Student: The target is a TRAM domain-containing protein from Verrucomicrobiota: MQRPKVDDQLTLLTDTGKAEALCAEVLDDPAVEDGIILKVLARGSFERGQQCWIEDEDGSKIGATVKGVEPKQTIDTEVTLSAVLPSE

The starting binder is an antibody Fv, numbered sequentially along each chain: VH: EVQLVQSGAEVKKPGDSLKISCKGSGYTFTDYPIGWVRQKPGKGLEWMGIIFPGNSDTRYSPSSLGQVSISVDKSISTAYLQWSSLKASDTAMYYCARLYYDESLGEFTPAFAYWGQGTLVTVSS VL: QSVLTQPPSVSAAPGQKVTISCSGSNSNIAIFGASWYQQLPETAPKLLIYENDERFSGIPDRFSGSKSGTSATLGITGLQTGDEADYYCGTYDPRRETNVFGTGTKVTVL

Predicted structure:
Amino acid sequence: MQRPKVDDQLTLLTDTGKAEALCAEVLDDPAVEDGIILKVLARGSFERGQQCWIEDEDGSKIGATVKGVEPKQTIDTEVTLSAVLPSE
Amino acid sequence: EVQLVQSGAEVKKPGDSLKISCKGSGYTFTDYPIGWVRQKPGKGLEWMGIIFPGNSDTRYSPSSLGQVSISVDKSISTAYLQWSSLKASDTAMYYCARLYYDESLGEFTPAFAYWGQGTLVTVSS
Amino acid sequence: QSVLTQPPSVSAAPGQKVTISCSGSNSNIAIFGASWYQQLPETAPKLLIYENDERFSGIPDRFSGSKSGTSATLGITGLQTGDEADYYCGTYDPRRETNVFGTGTKVTVL
Repeated sequence: MQRPKVDDQLTLLTDTGKAEALCAEVLDDPAVEDGIILKVLARGSFERGQQCWIEDEDGSKIGATVKGVEPKQTIDTEVTLSAVLPSE
Repeated sequence: EVQLVQSGAEVKKPGDSLKISCKGSGYTFTDYPIGWVRQKPGKGLEWMGIIFPGNSDTRYSPSSLGQVSISVDKSISTAYLQWSSLKASDTAMYYCARLYYDESLGEFTPAFAYWGQGTLVTVSS
Repeated sequence: QSVLTQPPSVSAAPGQKVTISCSGSNSNIAIFGASWYQQLPETAPKLLIYENDERFSGIPDRFSGSKSGTSATLGITGLQTGDEADYYCGTYDPRRETNVFGTGTKVTVL
């Protein structure tokens, strides 16, 4: 899976289902080789510490951990994810 | 039955203050966001803002931010839209509307299922 | 800004089908889908469709909706004179934390 870009449409796969998300921010994780921190604006519900997959439009997946959850009052939730991009 | 009943039509002059109301019934008022939608004469629908009555958290469109105030009185299940100083360009029909909660999805949808009858505000010198 | 673009007008004879497009973006329609509203002359809007293709309670099945990528479509089959109204799409923009309405489409029955 390539590094996500701002405004990419992503799917978050959890043990309870799928959730659509918008990539809002991508940062490098300085503590982890090839590590990234993603902020996404997602549908659905999430919990800190939850494991999920991030899927791109080609069906490629990377594993991710929910590091933070900031619910908005209506429809979307701001979710902070940590993940490791595959090496070339 | 979910109902949204708005206050009556208003005829005002520029510089006047105004507060219009939207009373909700037939549901738990504090559980559902209420939005305000403006329609100027001969124009389309324009979302102005939304309030979450349980905690009074509020969001405004860019054109409404700093121009109007959205508030609630939970004790009487009523939302308000308020101007401190009306302009002629505020002449419009104003609707309140409630978001739809989809029970099968367990989420609010970006859809306004219930609408008030509208409050016509006319601002002229 | 977030703008949902619709054709200004469409028209057809009674019994025919019309479609109305709604052009959005990755940040709104693609993720949060579309709702559709009918506004008859001098009345409040009425919800027809939510979640792209779900008919609201009491809406006849000649009204249908769909989404493809960043765009949504409302279809009206068996067009009747009572369908002559303005139609709006709607969605949510999470970046701006705003609900958004389309520019509106007038349906005329010939």

Where do they meet?

Tutor: Everything here, structures and outcomes alike, is computed rather than measured, so real binding may differ. In CDR-L1, light I31 lies against target Q9, E20, A21, L22 and R43, and light F32 against target R43, I75 and D76. In CDR-L3, light Y92 hydrogen-bonds to target D76, while light R95 and E97 form salt bridges with target D7 and K72, respectively. Light E51 and heavy E107 both pair with target R43.

Student: What happens with light N26W?

Tutor: Predicted affinity decreases sharply. This CDR-L1 asparagine only grazes target D7 and L22, yet with tryptophan the antibody has no reliable placement. The large ring may not fit there.

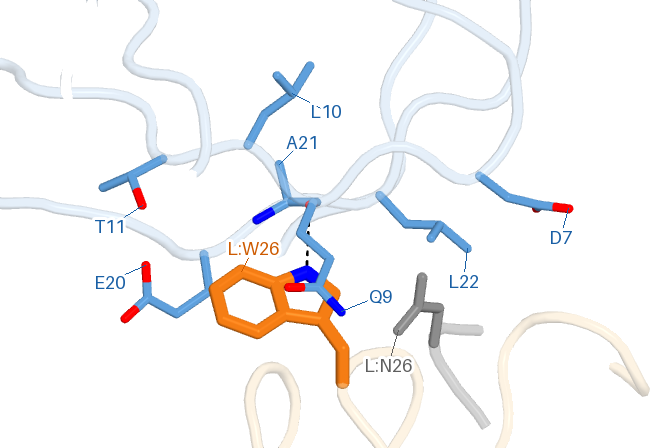
Light N26W near target D7, Q9 and L22, with the old side chain gray, the new one orange and target residues blue. The close-ups each come from a single predicted structure, whose polar contacts are dashed; some don't hold up in repeat predictions, and the text doesn't count them.

Student: And heavy F52L with light P94F?

Tutor: Predicted binding is much weaker. Heavy F52, in CDR-H2, rests on target Q73 and T74. Light P94, in CDR-L3, touches target L41 and D76 and makes a backbone hydrogen bond to K72. The altered complex is too uncertain to interpret, and neither substitution can be blamed alone.

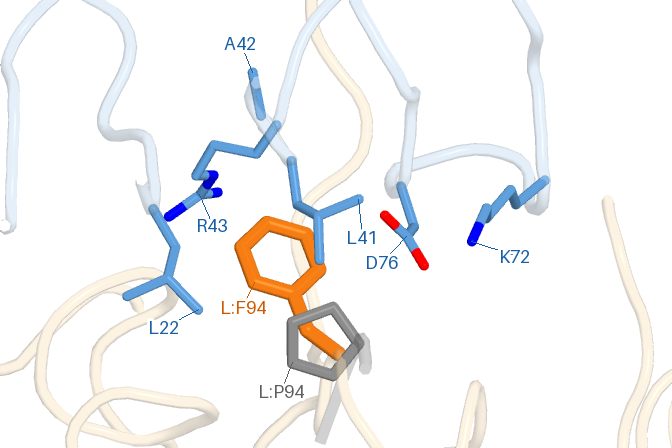
Light P94F near target L41, K72 and D76.

Student: What about heavy F108P with light Y92K?

Tutor: The pair underperforms badly in silico, leaving no trustworthy arrangement. Heavy F108, in CDR-H3, only brushes target T74 and I75, whereas light Y92 sits against I75 and bonds to D76. Losing that tyrosine could be costly, but proline might also distort the heavy loop.

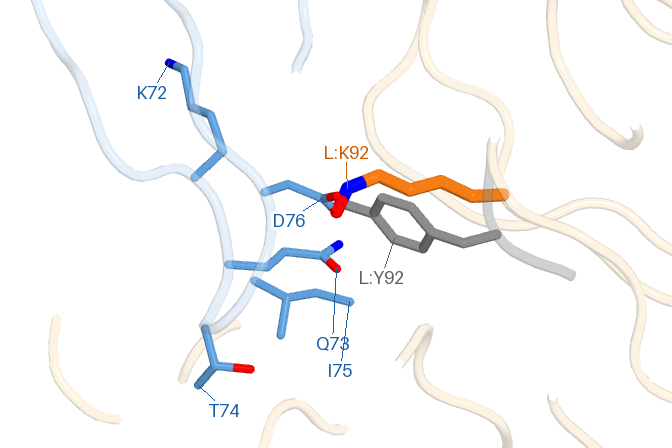
Light Y92K near target T74, I75 and D76.

Student: How does light I31L fare?

Tutor: Predicted affinity decreases steeply. Isoleucine fits against the target strand running from E20 to L22, but leucine yields no dependable complex. They are the same size, so where the side chain branches probably matters.

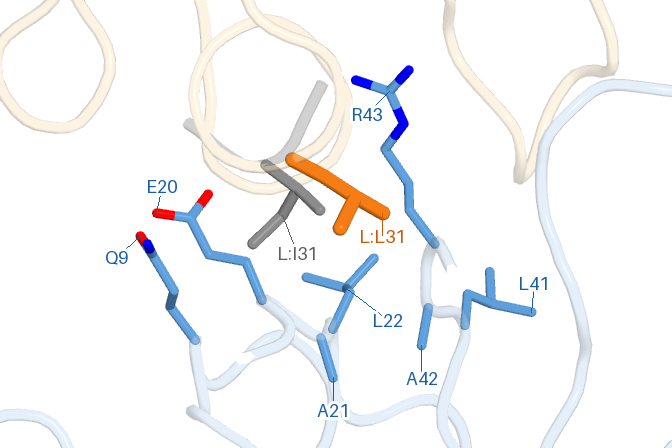
Light I31L near target Q9, E20, A21 and L22.

Student: And light R95D?

Tutor: Predicted binding is far weaker. Besides pairing with target D7, the arginine bonds to the C23 backbone and touches A24. Aspartate would put a negative charge near D7, so repulsion is plausible, though the new structure is too uncertain to show it.

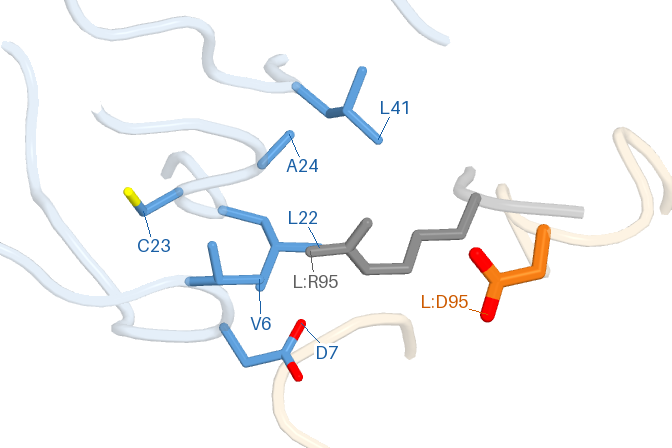
Light R95D near target D7, C23 and A24.

Student: What does light I31V do?

Tutor: Predicted affinity increases, making this the current lead. Valine keeps the contacts with target Q9, E20, A21 and L22 but lets go of R43, which gains a backbone hydrogen bond with heavy F108. Heavy D57 also bonds to target Q73, although light E97 loses its salt bridge. Valine branches at the beta carbon like isoleucine, so it may preserve the fit while taking less room.

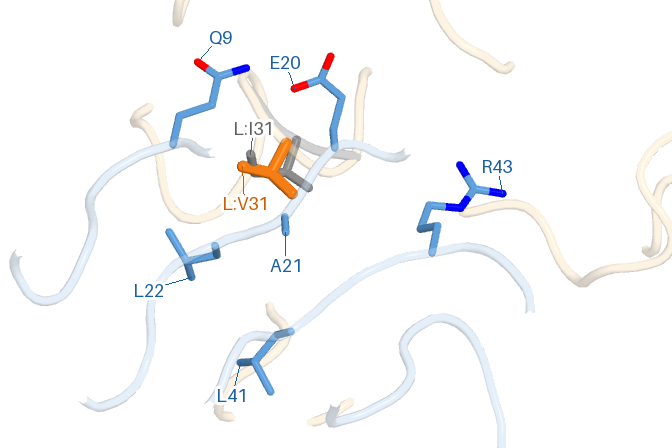
Light I31V near target Q9, E20, L22 and R43.

Student: Building on that, what about light F32T?

Tutor: It underperforms the current lead in silico. Phenylalanine spans target L41, R43, I75 and D76, while threonine reaches only I75, and neighboring light A30 and V31 lose contacts with target Q9. New CDR-L3 contacts apparently cannot replace the broad ring.

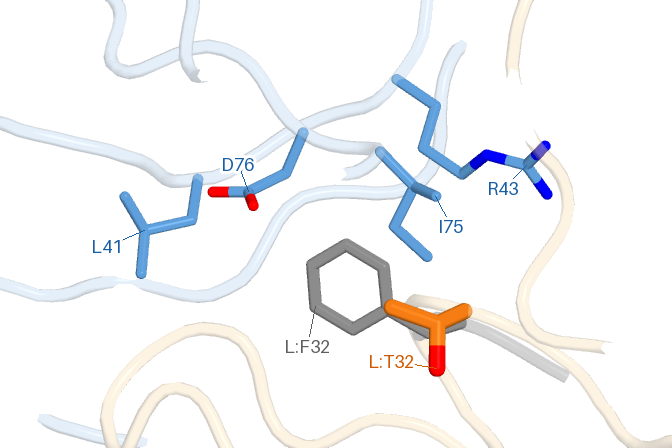
Light F32T near target L41, R43, I75 and D76.

Student: And light A30T together with light V31H?

Tutor: There is a large decrease in predicted affinity. Light position 30 loses its backbone hydrogen bond to target Q9. Histidine bonds to the target backbone at L10 and A21 but gives up valine's packing against A21 and L22. Polar bonds may be a poor trade for that nonpolar fit, though the substitutions' effects cannot be separated.

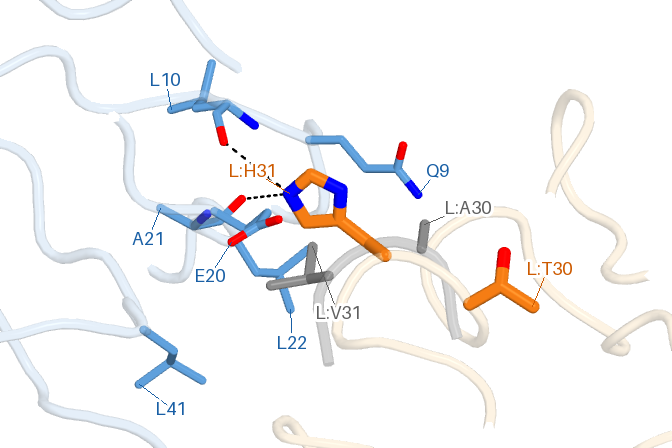
Light A30T and V31H near target Q9, L10, A21 and L22.

Student: What comes of heavy F52Q?

Tutor: Predicted binding is essentially unchanged, so the current lead stays. Glutamine keeps contact with target Q73 and loses T74, while heavy L99 now meets target I75. The aromatic ring seems dispensable here.

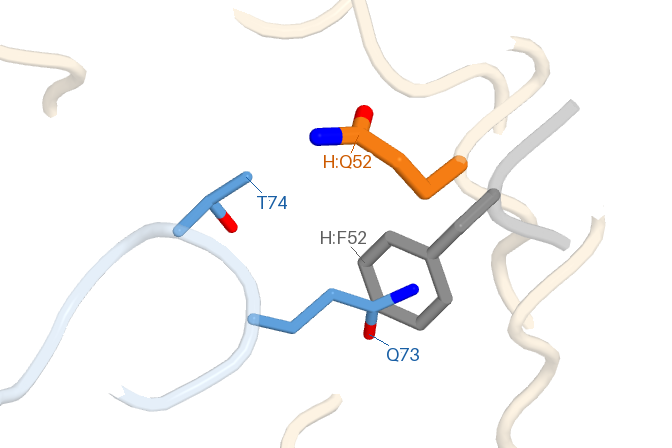
Heavy F52Q near target Q73 and T74.

Student: How about heavy E107Y with light P94A?

Tutor: This pair outperforms the current lead in silico, and both substitutions carry forward. In CDR-H3, tyrosine trades a salt bridge with target R43 for packing against R43 and G44. Alanine only skims the target, losing proline's packing with L41 and backbone bond to K72. Light F32 gains a backbone bond to target R43 and light E97 regains its salt bridge, while heavy D57 and F108 lose their hydrogen bonds. This round alone cannot divide the credit.

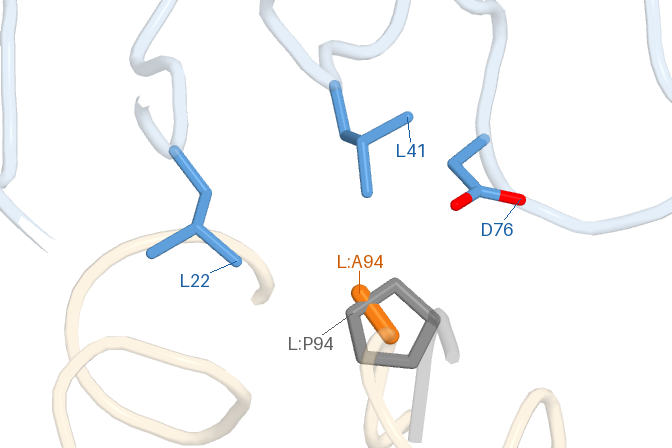
Light P94A near target L22, L41 and D76.

Student: And heavy F108W?

Tutor: Predicted affinity holds about level, and phenylalanine stays. Either ring makes only glancing contact with target R43 and I75, so the extra bulk appears to add little.

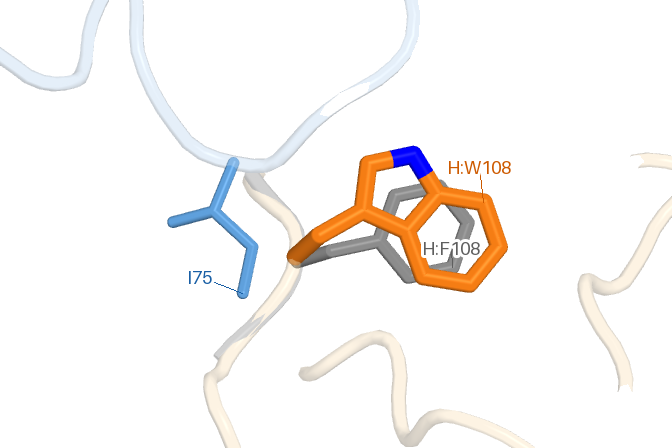
Heavy F108W near target I75.

Student: What happens with heavy T109S?

Tutor: Predicted binding is stronger, and serine joins the current lead. Neither residue makes much contact itself, but heavy F108 recovers its backbone bond to target R43, and heavy P110 settles against target I75. Removing a methyl group may let CDR-H3 sit more snugly.

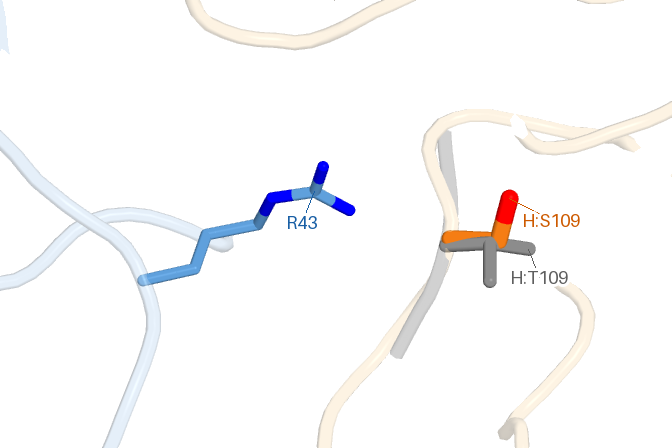
Heavy T109S near target R43.

Student: And light F32P?

Tutor: Predicted affinity decreases greatly. The backbone bond to target R43 survives, but the ring's packing against L41, R43 and D76 disappears, and light Y92 loses its hold on target D76. As with threonine, a smaller residue seems unable to cover this patch.

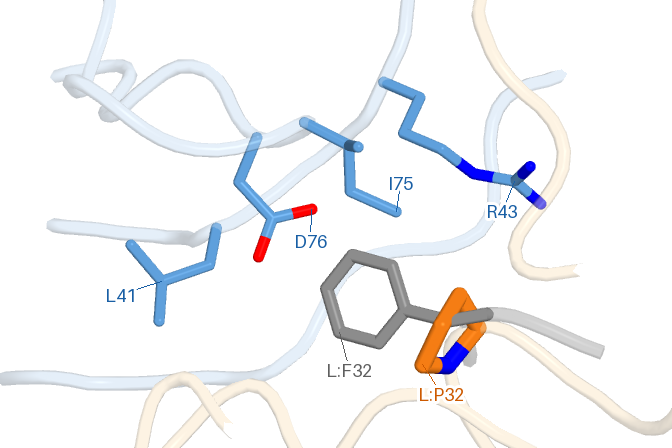
Light F32P near target L41, R43 and D76.

Student: What about reversing an earlier substitution with heavy Y107E?

Tutor: Predicted binding is weaker, even though glutamate restores the salt bridge with target R43 and bonds to the G44 backbone. This round isolates the position, showing that tyrosine is favored in the current lead. Since light E51 already pairs with target R43, a ring lying against that arginine may be worth more than another charge.

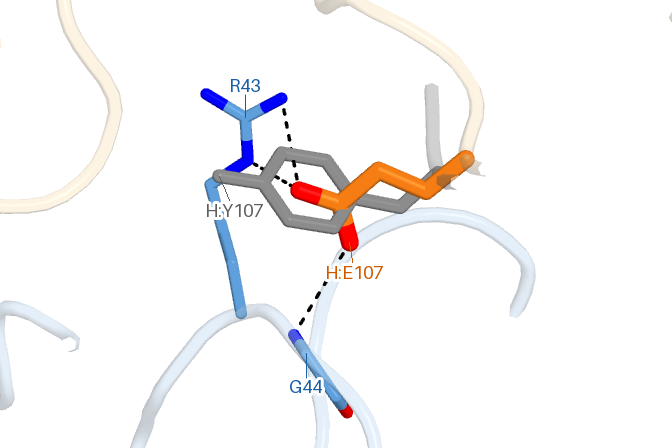
Heavy Y107E near target R43 and G44.

Student: How does light S27L do?

Tutor: It underperforms by a wide margin in silico. This CDR-L1 serine hardly reaches target L22, whereas leucine packs against it, and heavy D57 loses contact with target Q73. These changes do not explain so large a drop.

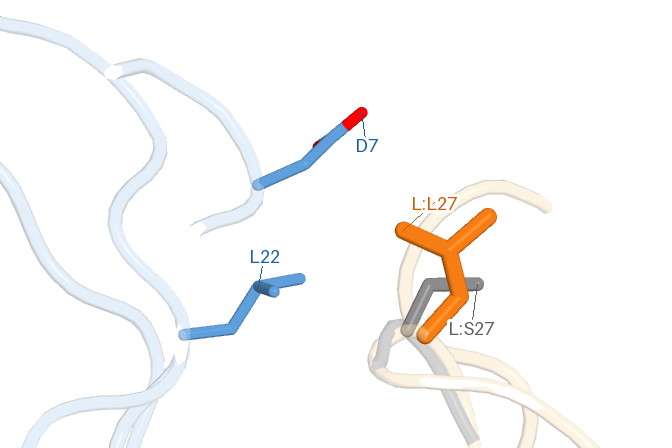
Light S27L near target D7 and L22.

Student: And heavy Y107I with heavy F108G?

Tutor: Together they make predicted binding much weaker. Isoleucine touches target R43 but not G44, and glycine loses both the backbone bond to R43 and the packing against I75. Removing both rings may leave CDR-H3 too sparse or flexible, but each substitution's share is unknown.

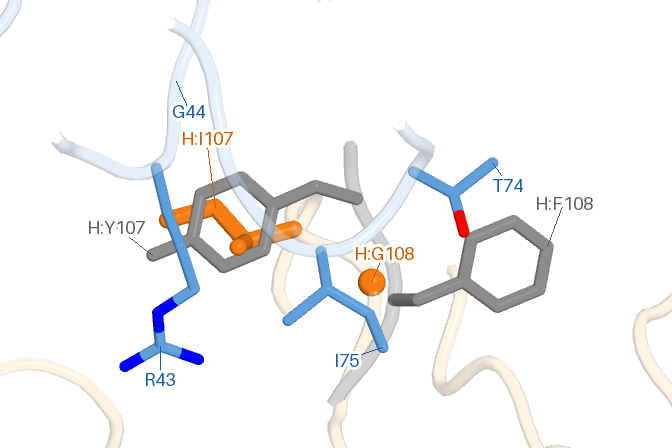
Heavy Y107I and F108G near target R43, G44 and I75.

Student: What about light V31G with light R95Y?

Tutor: Predicted affinity decreases substantially. Glycine gives up valine's close fit with target Q9 and E20 to L22, and light A30 loses its bond to Q9. Tyrosine touches target L22 and L41 but replaces the D7 salt bridge with a hydrogen bond. Either substitution could be responsible.

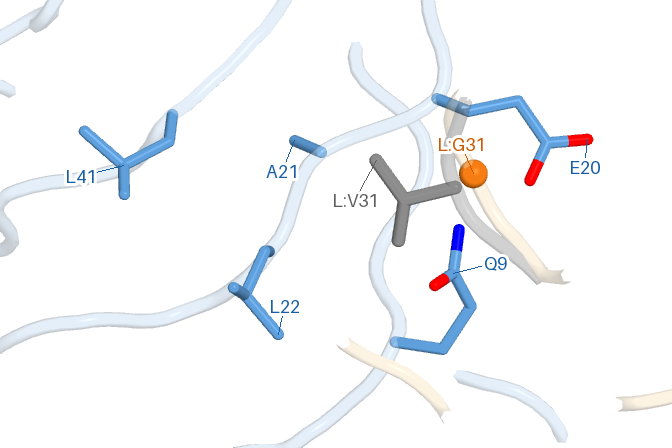
Light V31G near target Q9, E20, A21 and L22.

Student: Which design comes out best overall?

Tutor: The one carrying light I31V, light P94A, heavy E107Y and heavy T109S. Its predicted binding is far stronger than the starting design's, and its interface is modeled with confidence.

Its sequence is: VH: EVQLVQSGAEVKKPGDSLKISCKGSGYTFTDYPIGWVRQKPGKGLEWMGIIFPGNSDTRYSPSSLGQVSISVDKSISTAYLQWSSLKASDTAMYYCARLYYDESLGYFSPAFAYWGQGTLVTVSS VL: QSVLTQPPSVSAAPGQKVTISCSGSNSNIAVFGASWYQQLPETAPKLLIYENDERFSGIPDRFSGSKSGTSATLGITGLQTGDEADYYCGTYDARRETNVFGTGTKVTVL

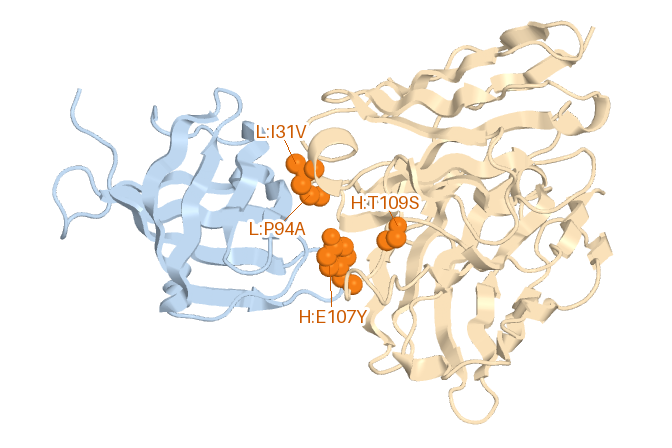
The whole final complex, with the target pale blue, the binder pale orange and side chains that differ from the start as orange spheres.

Student: So what does this target want from a binder?

Tutor: The predictions favor a compact, beta-branched valine at light 31 against target Q9 and E20 to L22, and an aromatic ring at light 32 across target L41, R43 and D76. They favor keeping light R95 opposite target D7. The best design also retains light Y92 along target T74 to D76, and acidic light E51 and E97 opposite target R43 and K72.

In the heavy chain, they prefer tyrosine to glutamate at 107, against target R43 and G44. They accept phenylalanine or tryptophan at 108 and favor serine at 109, which seems to help its neighbors reach the target.

They argue against bulky residues at light 26 and 27, leucine at light 31, small replacements at light 32 and a negative charge at light 95. An added contact or salt bridge does not by itself mean higher predicted affinity.